User: The target is the UmuC domain of DNA polymerase IV from Actinobacillus pleuropneumoniae serotype 5b.

Target sequence: IIHIDMDCFYAAIEMRENPALIGKPVAVGGSVEGRGVLTTCNYEARKFGLHSAMPTAQALKRCPNLILVPVNMPLYKAVSEQIHQIFRRYTDIVELLSLDEAYLDVTDCRQCSGSATWIAQEIRDAIWNELHLTASAGIAPLKFLAKIASDQNKPNGQFVISPENMTAFIYDLPLKKIPRVG

Starting minibinder: SPRLTPAEQAFADADGEGWEEAFEALLEANGKPASEYSDDEKALVIFRFILRRAGYSEDEVEELVRLAARSGDPADSFLFVSENGLEEYLESQ

Computed backbone of the complex, before any changes:
Amino acid sequence: IIHIDMDCFYAAIEMRENPALIGKPVAVGGSVEGRGVLTTCNYEARKFGLHSAMPTAQALKRCPNLILVPVNMPLYKAVSEQIHQIFRRYTDIVELLSLDEAYLDVTDCRQCSGSATWIAQEIRDAIWNELHLTASAGIAPLKFLAKIASDQNKPNGQFVISPENMTAFIYDLPLKKIPRVG
Amino acid sequence: SPRLTPAEQAFADADGEGWEEAFEALLEANGKPASEYSDDEKALVIFRFILRRAGYSEDEVEELVRLAARSGDPADSFLFVSENGLEEYLESQ
């Protein structure tokens, strides 16, 4: 199983369209007046503790210099369709979770000598070369683990959980019990 | 600290070749045949195992699993807790 997750999808598209945003904290979302929330934000914004679904008003309190961009769903859907066409070069077994996230079952794919790791790298390279966006990937025997794996080398990276290392990876996952601040 | 069940310990000890059998046993110990689990339900069983291994209390584990099930994406719930901690996860709910 390959899990593909586009890096900061809506924000990355907006930064692609307006390069002046690069290096600045950017979020896509609804206005404060409309009681909106963030749909996504880039990594500069995440350093201030911002995340999707956060109320826009709260986000601006945490990050006063945040650049807020209105949602342009037609653009994001069009880009998502281009990405899905890339997936279909490798497999017809695609589970679309959202515009920016999918599971790919490449078990029967013979490209890249049947290597799911190479297939994931080729997909990510195609997305960059053709669309100028980056994606992260996780490769694992189970969907849940593939999704966790895709986060390990994010952004613009991939990570493999092999059957040989799967139980050790699960056992060592860092859910350390942090003392509660009280 | 919470103790792993025999099925959980067997899953934790499984390496490479034995993981599928150990996982199926873990699923069956959770209350129904392994074939009857959806992918989301399988993720919740893994999430429960991880939380119990990390030393969360039974009440904390039950609440977190319930919240993750309602979210519809247990992997995102796990990643949020891993990156931000339990208190921020509960506040975000």

Reply: All structures and binding outcomes here are computed predictions, with no experiment behind them.

User: Assess whether the binder mutation I50F damages binding to the target.

Reply: It doesn't; predicted binding is stable, and the starting design remains the incumbent. In helix 3, phenylalanine covers the same hydrophobic patch as isoleucine, the target's I170, L173 and L175, suggesting room for a larger nonpolar side chain.

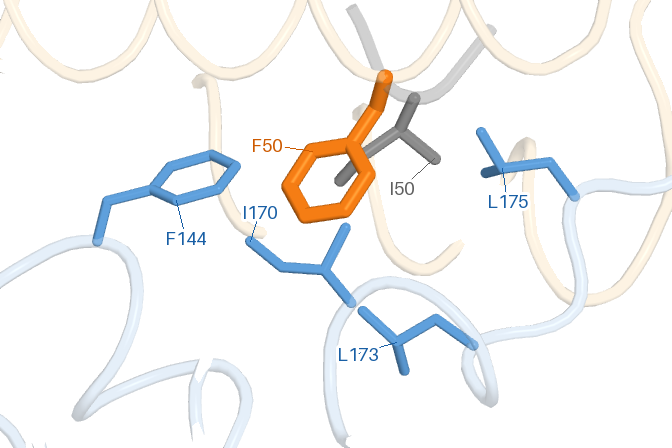
I50F beside target F144, I170, L173 and L175, with the old side chain gray, the new one orange and target residues blue. Throughout, dashed lines are the polar contacts of just the one model drawn; the text counts only contacts that most of the models share.

User: Is D39A likely to make the binder stickier toward the target?

Reply: No, predicted binding is about unchanged. This helix 3 residue loses its salt bridge to target K143 but still rests against it. The binder's neighboring D40 takes up the bridge, which may compensate.

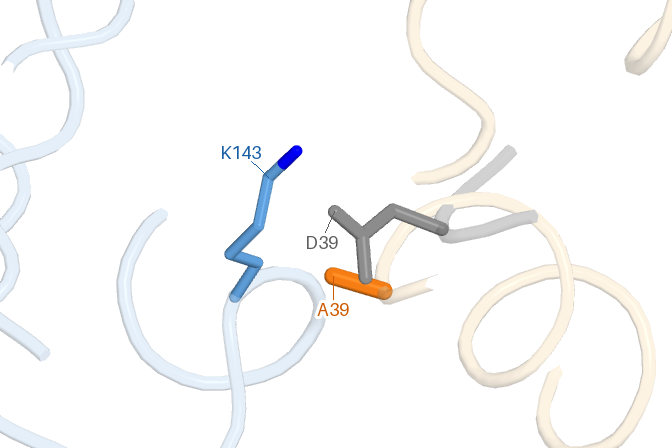
D39A beside target K143.

User: Does the G55W mutant enhance binding?

Reply: No, modelled binding is essentially unaltered. The loop glycine's backbone hydrogen bond to target K177 disappears, and tryptophan only grazes target I178. New contacts from binder Y56 to target I178 and V181 may offset the loss.

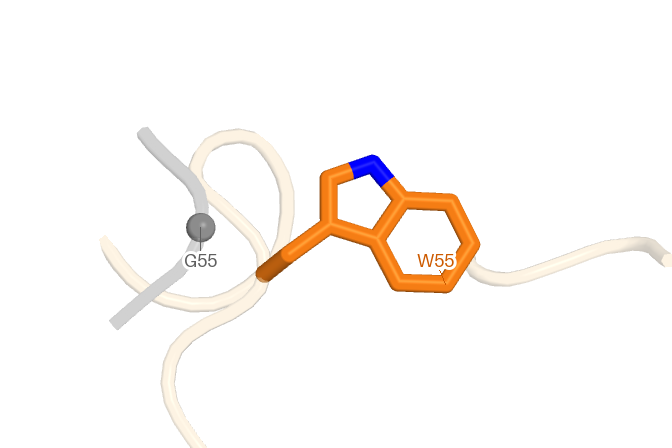
G55W, with no target residue close enough to draw.

User: Can you tell me whether F78K improves or worsens binding?

Reply: It greatly worsens predicted binding. F78, in helix 5, nestles among the target's F144, I148, L173 and L175, whereas the mutant cannot be placed reliably. Burying a charge among those hydrophobic residues is probably costly.

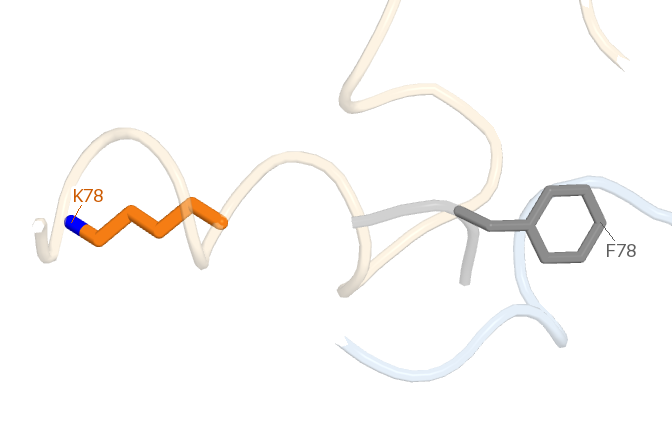
F78K, with the old binder overlaid on the new pose and no target residue near enough to draw.

User: Classify the combined effect of W19K, F49M, A75E and S82F on affinity: enhancing, neutral or detrimental?

Reply: Detrimental, by prediction. In the incumbent, W19 in helix 2 covers target P141, L142, P163 and M166, and F49 in helix 3 meets target I170. In helix 5, A75 lies against target F144 and K147, and S82 hydrogen-bonds to target P174's backbone. The mutant's placement is uncertain, and no single mutation can be blamed.

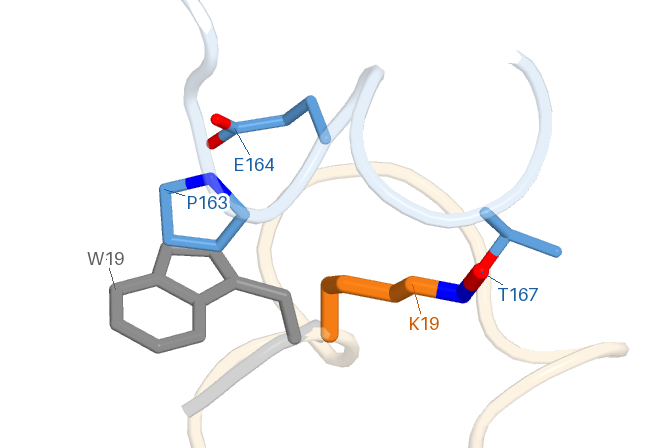
W19K with target P163, E164 and T167, the old binder overlaid on the new pose.

User: Assess whether D39S damages binding.

Reply: It doesn't; computed binding holds steady, although the binder shifts. Serine only brushes target K143, so the aspartate's salt bridge again looks dispensable.

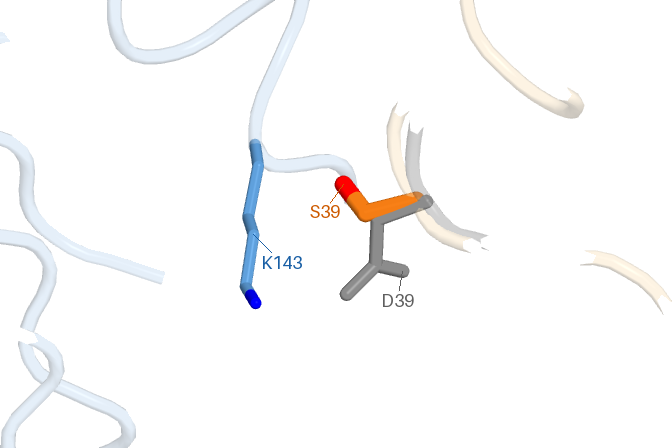
D39S beside target K143.

User: Is L79E likely to make the binder stickier?

Reply: No, it is predicted to be less sticky. L79 in helix 5 leans on target I148 and D151, and no dependable arrangement emerges with glutamate. A negative charge plausibly suits neither the nonpolar isoleucine nor the acidic aspartate.

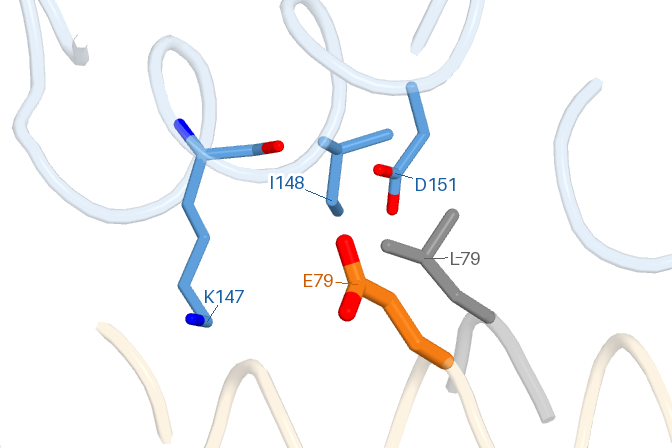
L79E beside target K147, I148 and D151.

User: Does the L51Y mutant enhance binding?

Reply: No, predicted binding is much the same. This helix 3 leucine only skims target L175, and tyrosine finds no lasting partner. The binder shifts, losing a backbone hydrogen bond to target T167 and gaining one to target E164, perhaps an even trade.

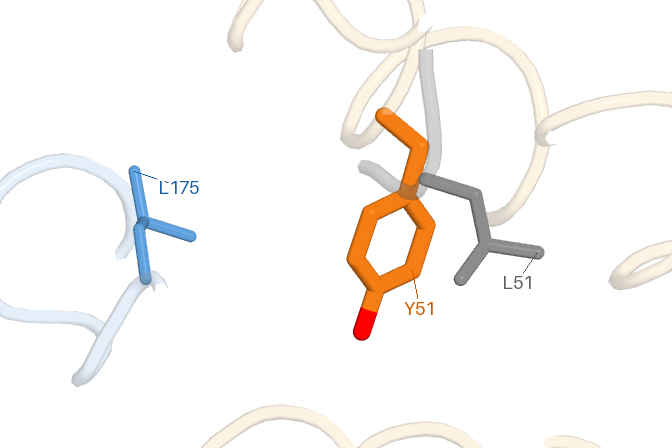
L51Y beside target L175.

User: Can you tell me whether E21D improves or worsens binding?

Reply: Neither; it looks neutral in the prediction. Neither acid at this helix 2 position keeps contact with the target, so shortening the side chain presumably matters little.

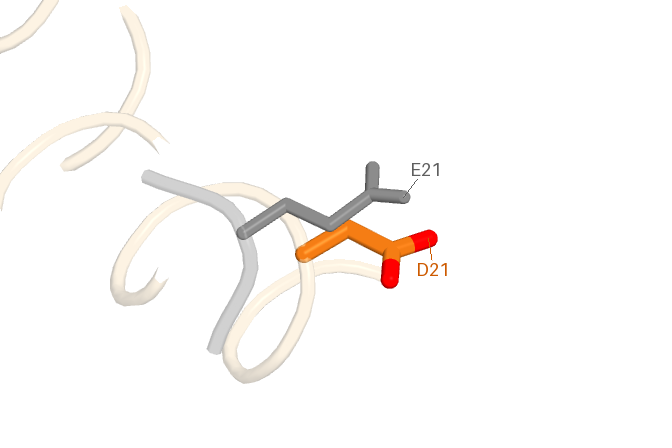
E21D, with no target residue close enough to draw.

User: Classify the effect of F78H on affinity: enhancing, neutral or detrimental?

Reply: Strongly detrimental, as modelled. Phenylalanine's fit against target F144, I148, L173 and L175 gives way to an uncertain placement. Histidine is smaller and more polar, so a ring alone seems insufficient here.

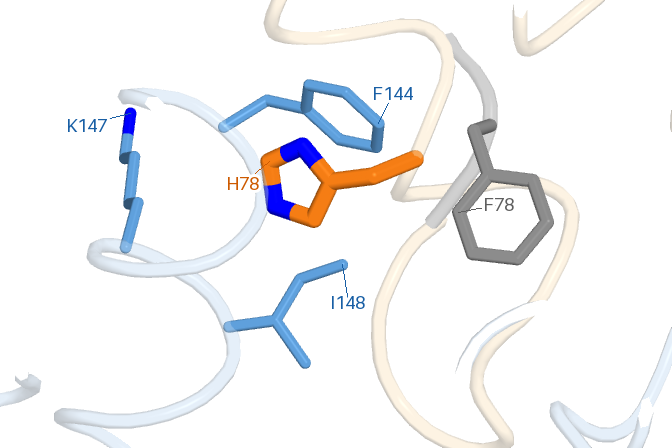
F78H with target F144, K147 and I148, the old binder overlaid on the new pose.

User: Assess whether W19I, D39Q, D73E and A75N together damage binding.

Reply: They do; predicted binding suffers badly. At stake are W19's broad nonpolar contact, the salt bridges from D39 and loop residue D73 to target K143 and K147 respectively, and A75's fit against target F144. Shrinking W19 or making A75 polar could hurt, but the mutant has no trustworthy pose and the effects cannot be separated.

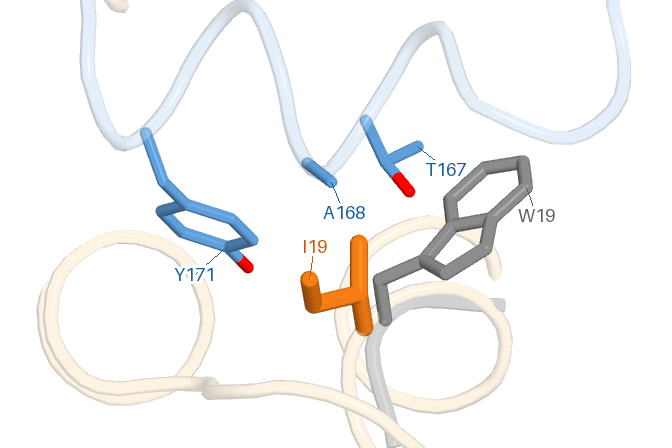
W19I with target T167, A168 and Y171, the old binder overlaid on the new pose.

User: Is G16A likely to make the binder stickier?

Reply: Yes, slightly stickier by prediction, and this mutant becomes the incumbent. The loop glycine hardly reaches target P163 and E164, while alanine settles against both. Its methyl group probably fills a small gap.

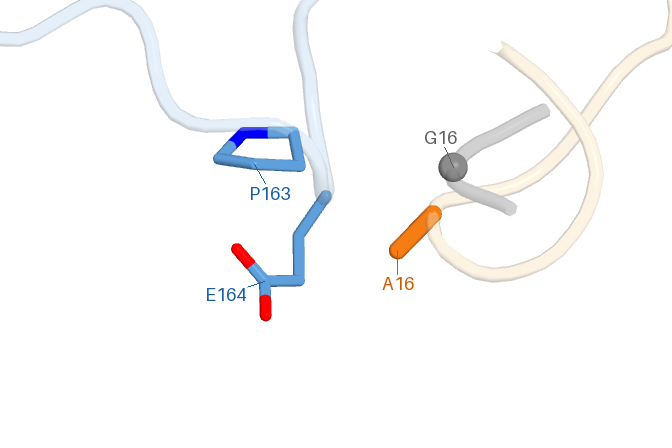
G16A beside target P163 and E164.

User: Does adding F78Y enhance binding?

Reply: No, expected binding is about level with the G16A incumbent, which stays. Tyrosine keeps the contacts with target F144, I148 and L173, gives up L175, and hydrogen-bonds to target P174's backbone as binder S82 lets go of it. Unlike histidine, it retains the six-membered ring, which may explain the tolerance.

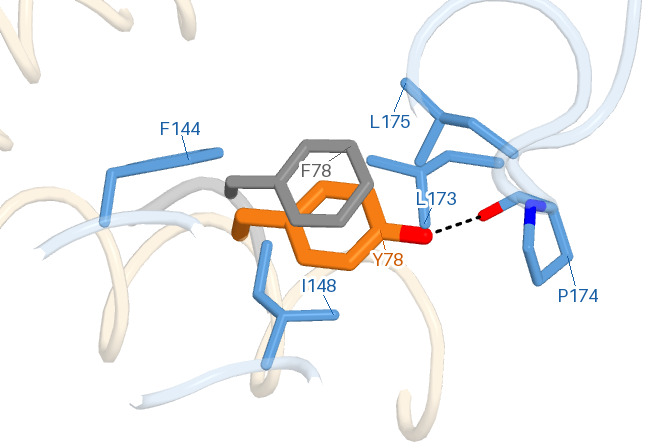
F78Y among target F144, I148, L173, P174 and L175.

User: Can you tell me whether combining F23R, G55F, P74Y and E83Y improves or worsens binding?

Reply: It sharply worsens computed binding. In the incumbent, F23 in helix 2 meets target L142, and loop residue G55 grazes target I178. In helix 5, P74 rests on target F144 and E83 lies near the like-charged target D151. Arginine against leucine, or bulk at position 74, might be unfavorable, but without a credible pose the cause stays open.

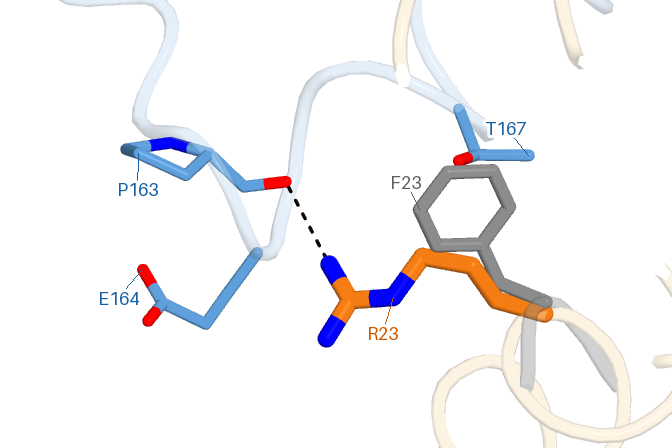
F23R with target P163, E164 and T167, the old binder overlaid on the new pose.

User: Classify the combined effect of A16G, R53K, A54N and Y56F on affinity: enhancing, neutral or detrimental?

Reply: Slightly enhancing in the prediction, making this the incumbent. A16G undoes the earlier mutation and loosens contact with target P163 and E164. In helix 3, K53 preserves arginine's contact with target Y171 and its hydrogen bonds to the backbone of Y171 and L173. N54 keeps alanine's contact with target L175 and adds a hydrogen bond to its backbone. In the following loop, F56 lies against target L175 and K177, whereas tyrosine meets target I178. Closer engagement around L175 may explain the gain, though no mutation earns credit alone.

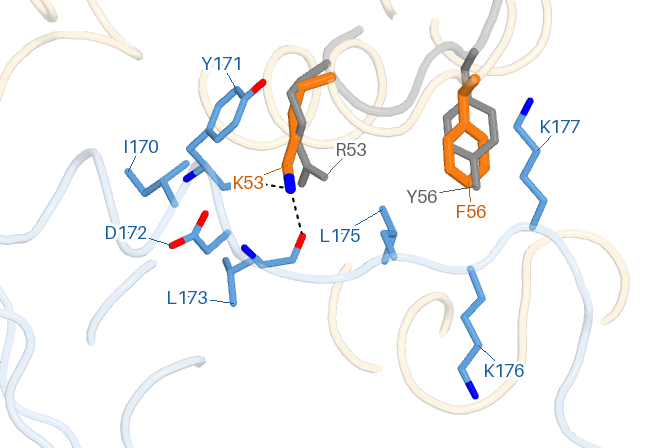
R53K and Y56F with target I170, Y171, D172, L173, L175, K176 and K177.

User: Assess whether A14S damages binding.

Reply: It doesn't; modelled binding is stable and the incumbent stays. This loop residue loses its packing against target T167 but keeps the hydrogen bond, probably because that bond uses the binder's backbone.

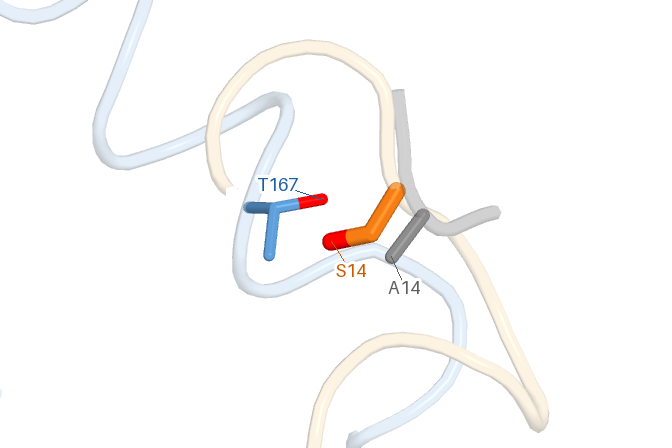
A14S beside target T167.

User: Is L51A likely to make the binder stickier?

Reply: Yes, it is predicted to be stickier and becomes the incumbent. In the previous incumbent, L51 rests against target L175, which alanine scarcely reaches. However, binder F47 now meets L175, binder I50 gains target L173, and binder L86 forms a backbone-to-backbone hydrogen bond with target K176. The smaller residue may let its neighbors settle better, whereas the larger tyrosine brings no gain in the starting design.

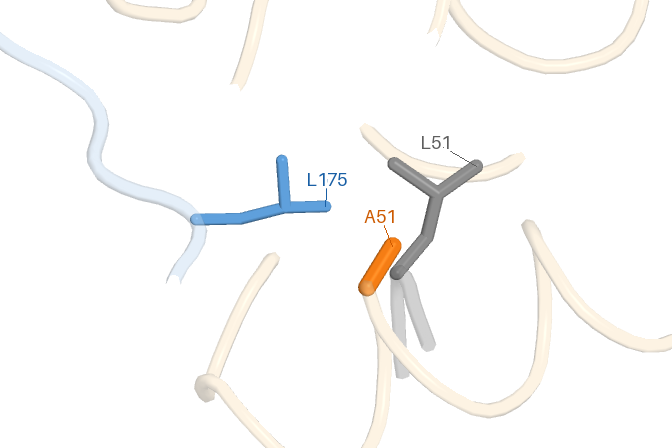
L51A beside target L175.

User: Which design is best overall, and what does this target want from a binder?

Reply: The best carries L51A, R53K, A54N and Y56F, with glycine restored at position 16. Its predicted binding is far better than the starting design's, with moderate confidence in the interface.

Final sequence: SPRLTPAEQAFADADGEGWEEAFEALLEANGKPASEYSDDEKALVIFRFIARKNGFSEDEVEELVRLAARSGDPADSFLFVSENGLEEYLESQ

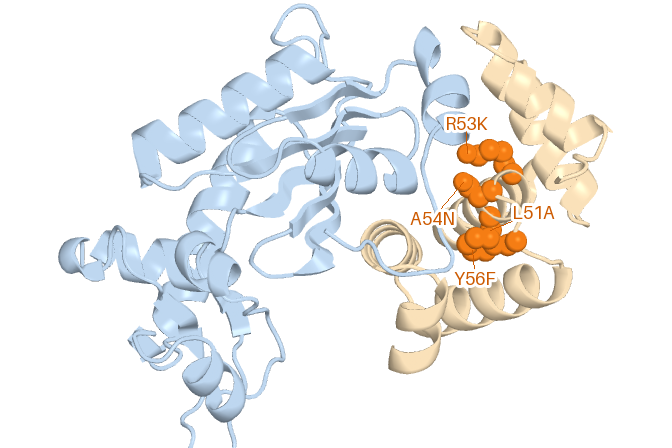
The final complex, with the target pale blue, the binder pale orange and side chains that differ from the start as orange spheres.

The predictions favor nonpolar coverage of the target's F144, I148, I170, L173 and L175. On the binder, that means phenylalanine or tyrosine at 78, isoleucine or phenylalanine at 50, and leucine at 79. Binder W19 and F23 cover the patch around target L142, and the small A75 fits against target F144. These look worth keeping, though the evidence comes only from combined mutations.

They also favor hydrogen bonds to the target's backbone between Y171 and K177, supplied by lysine or arginine at binder position 53, asparagine at 54, and the backbone of binder L86 and E87. Nearby, a small residue at 51 is preferred in the design carrying F56. Binder D73 and D76 pair with target K147, although their individual worth is untested, while the salt bridge from binder D39 appears optional.

The predictions argue against lysine or histidine at binder position 78, and against glutamate at 79, beside the target's acidic D151.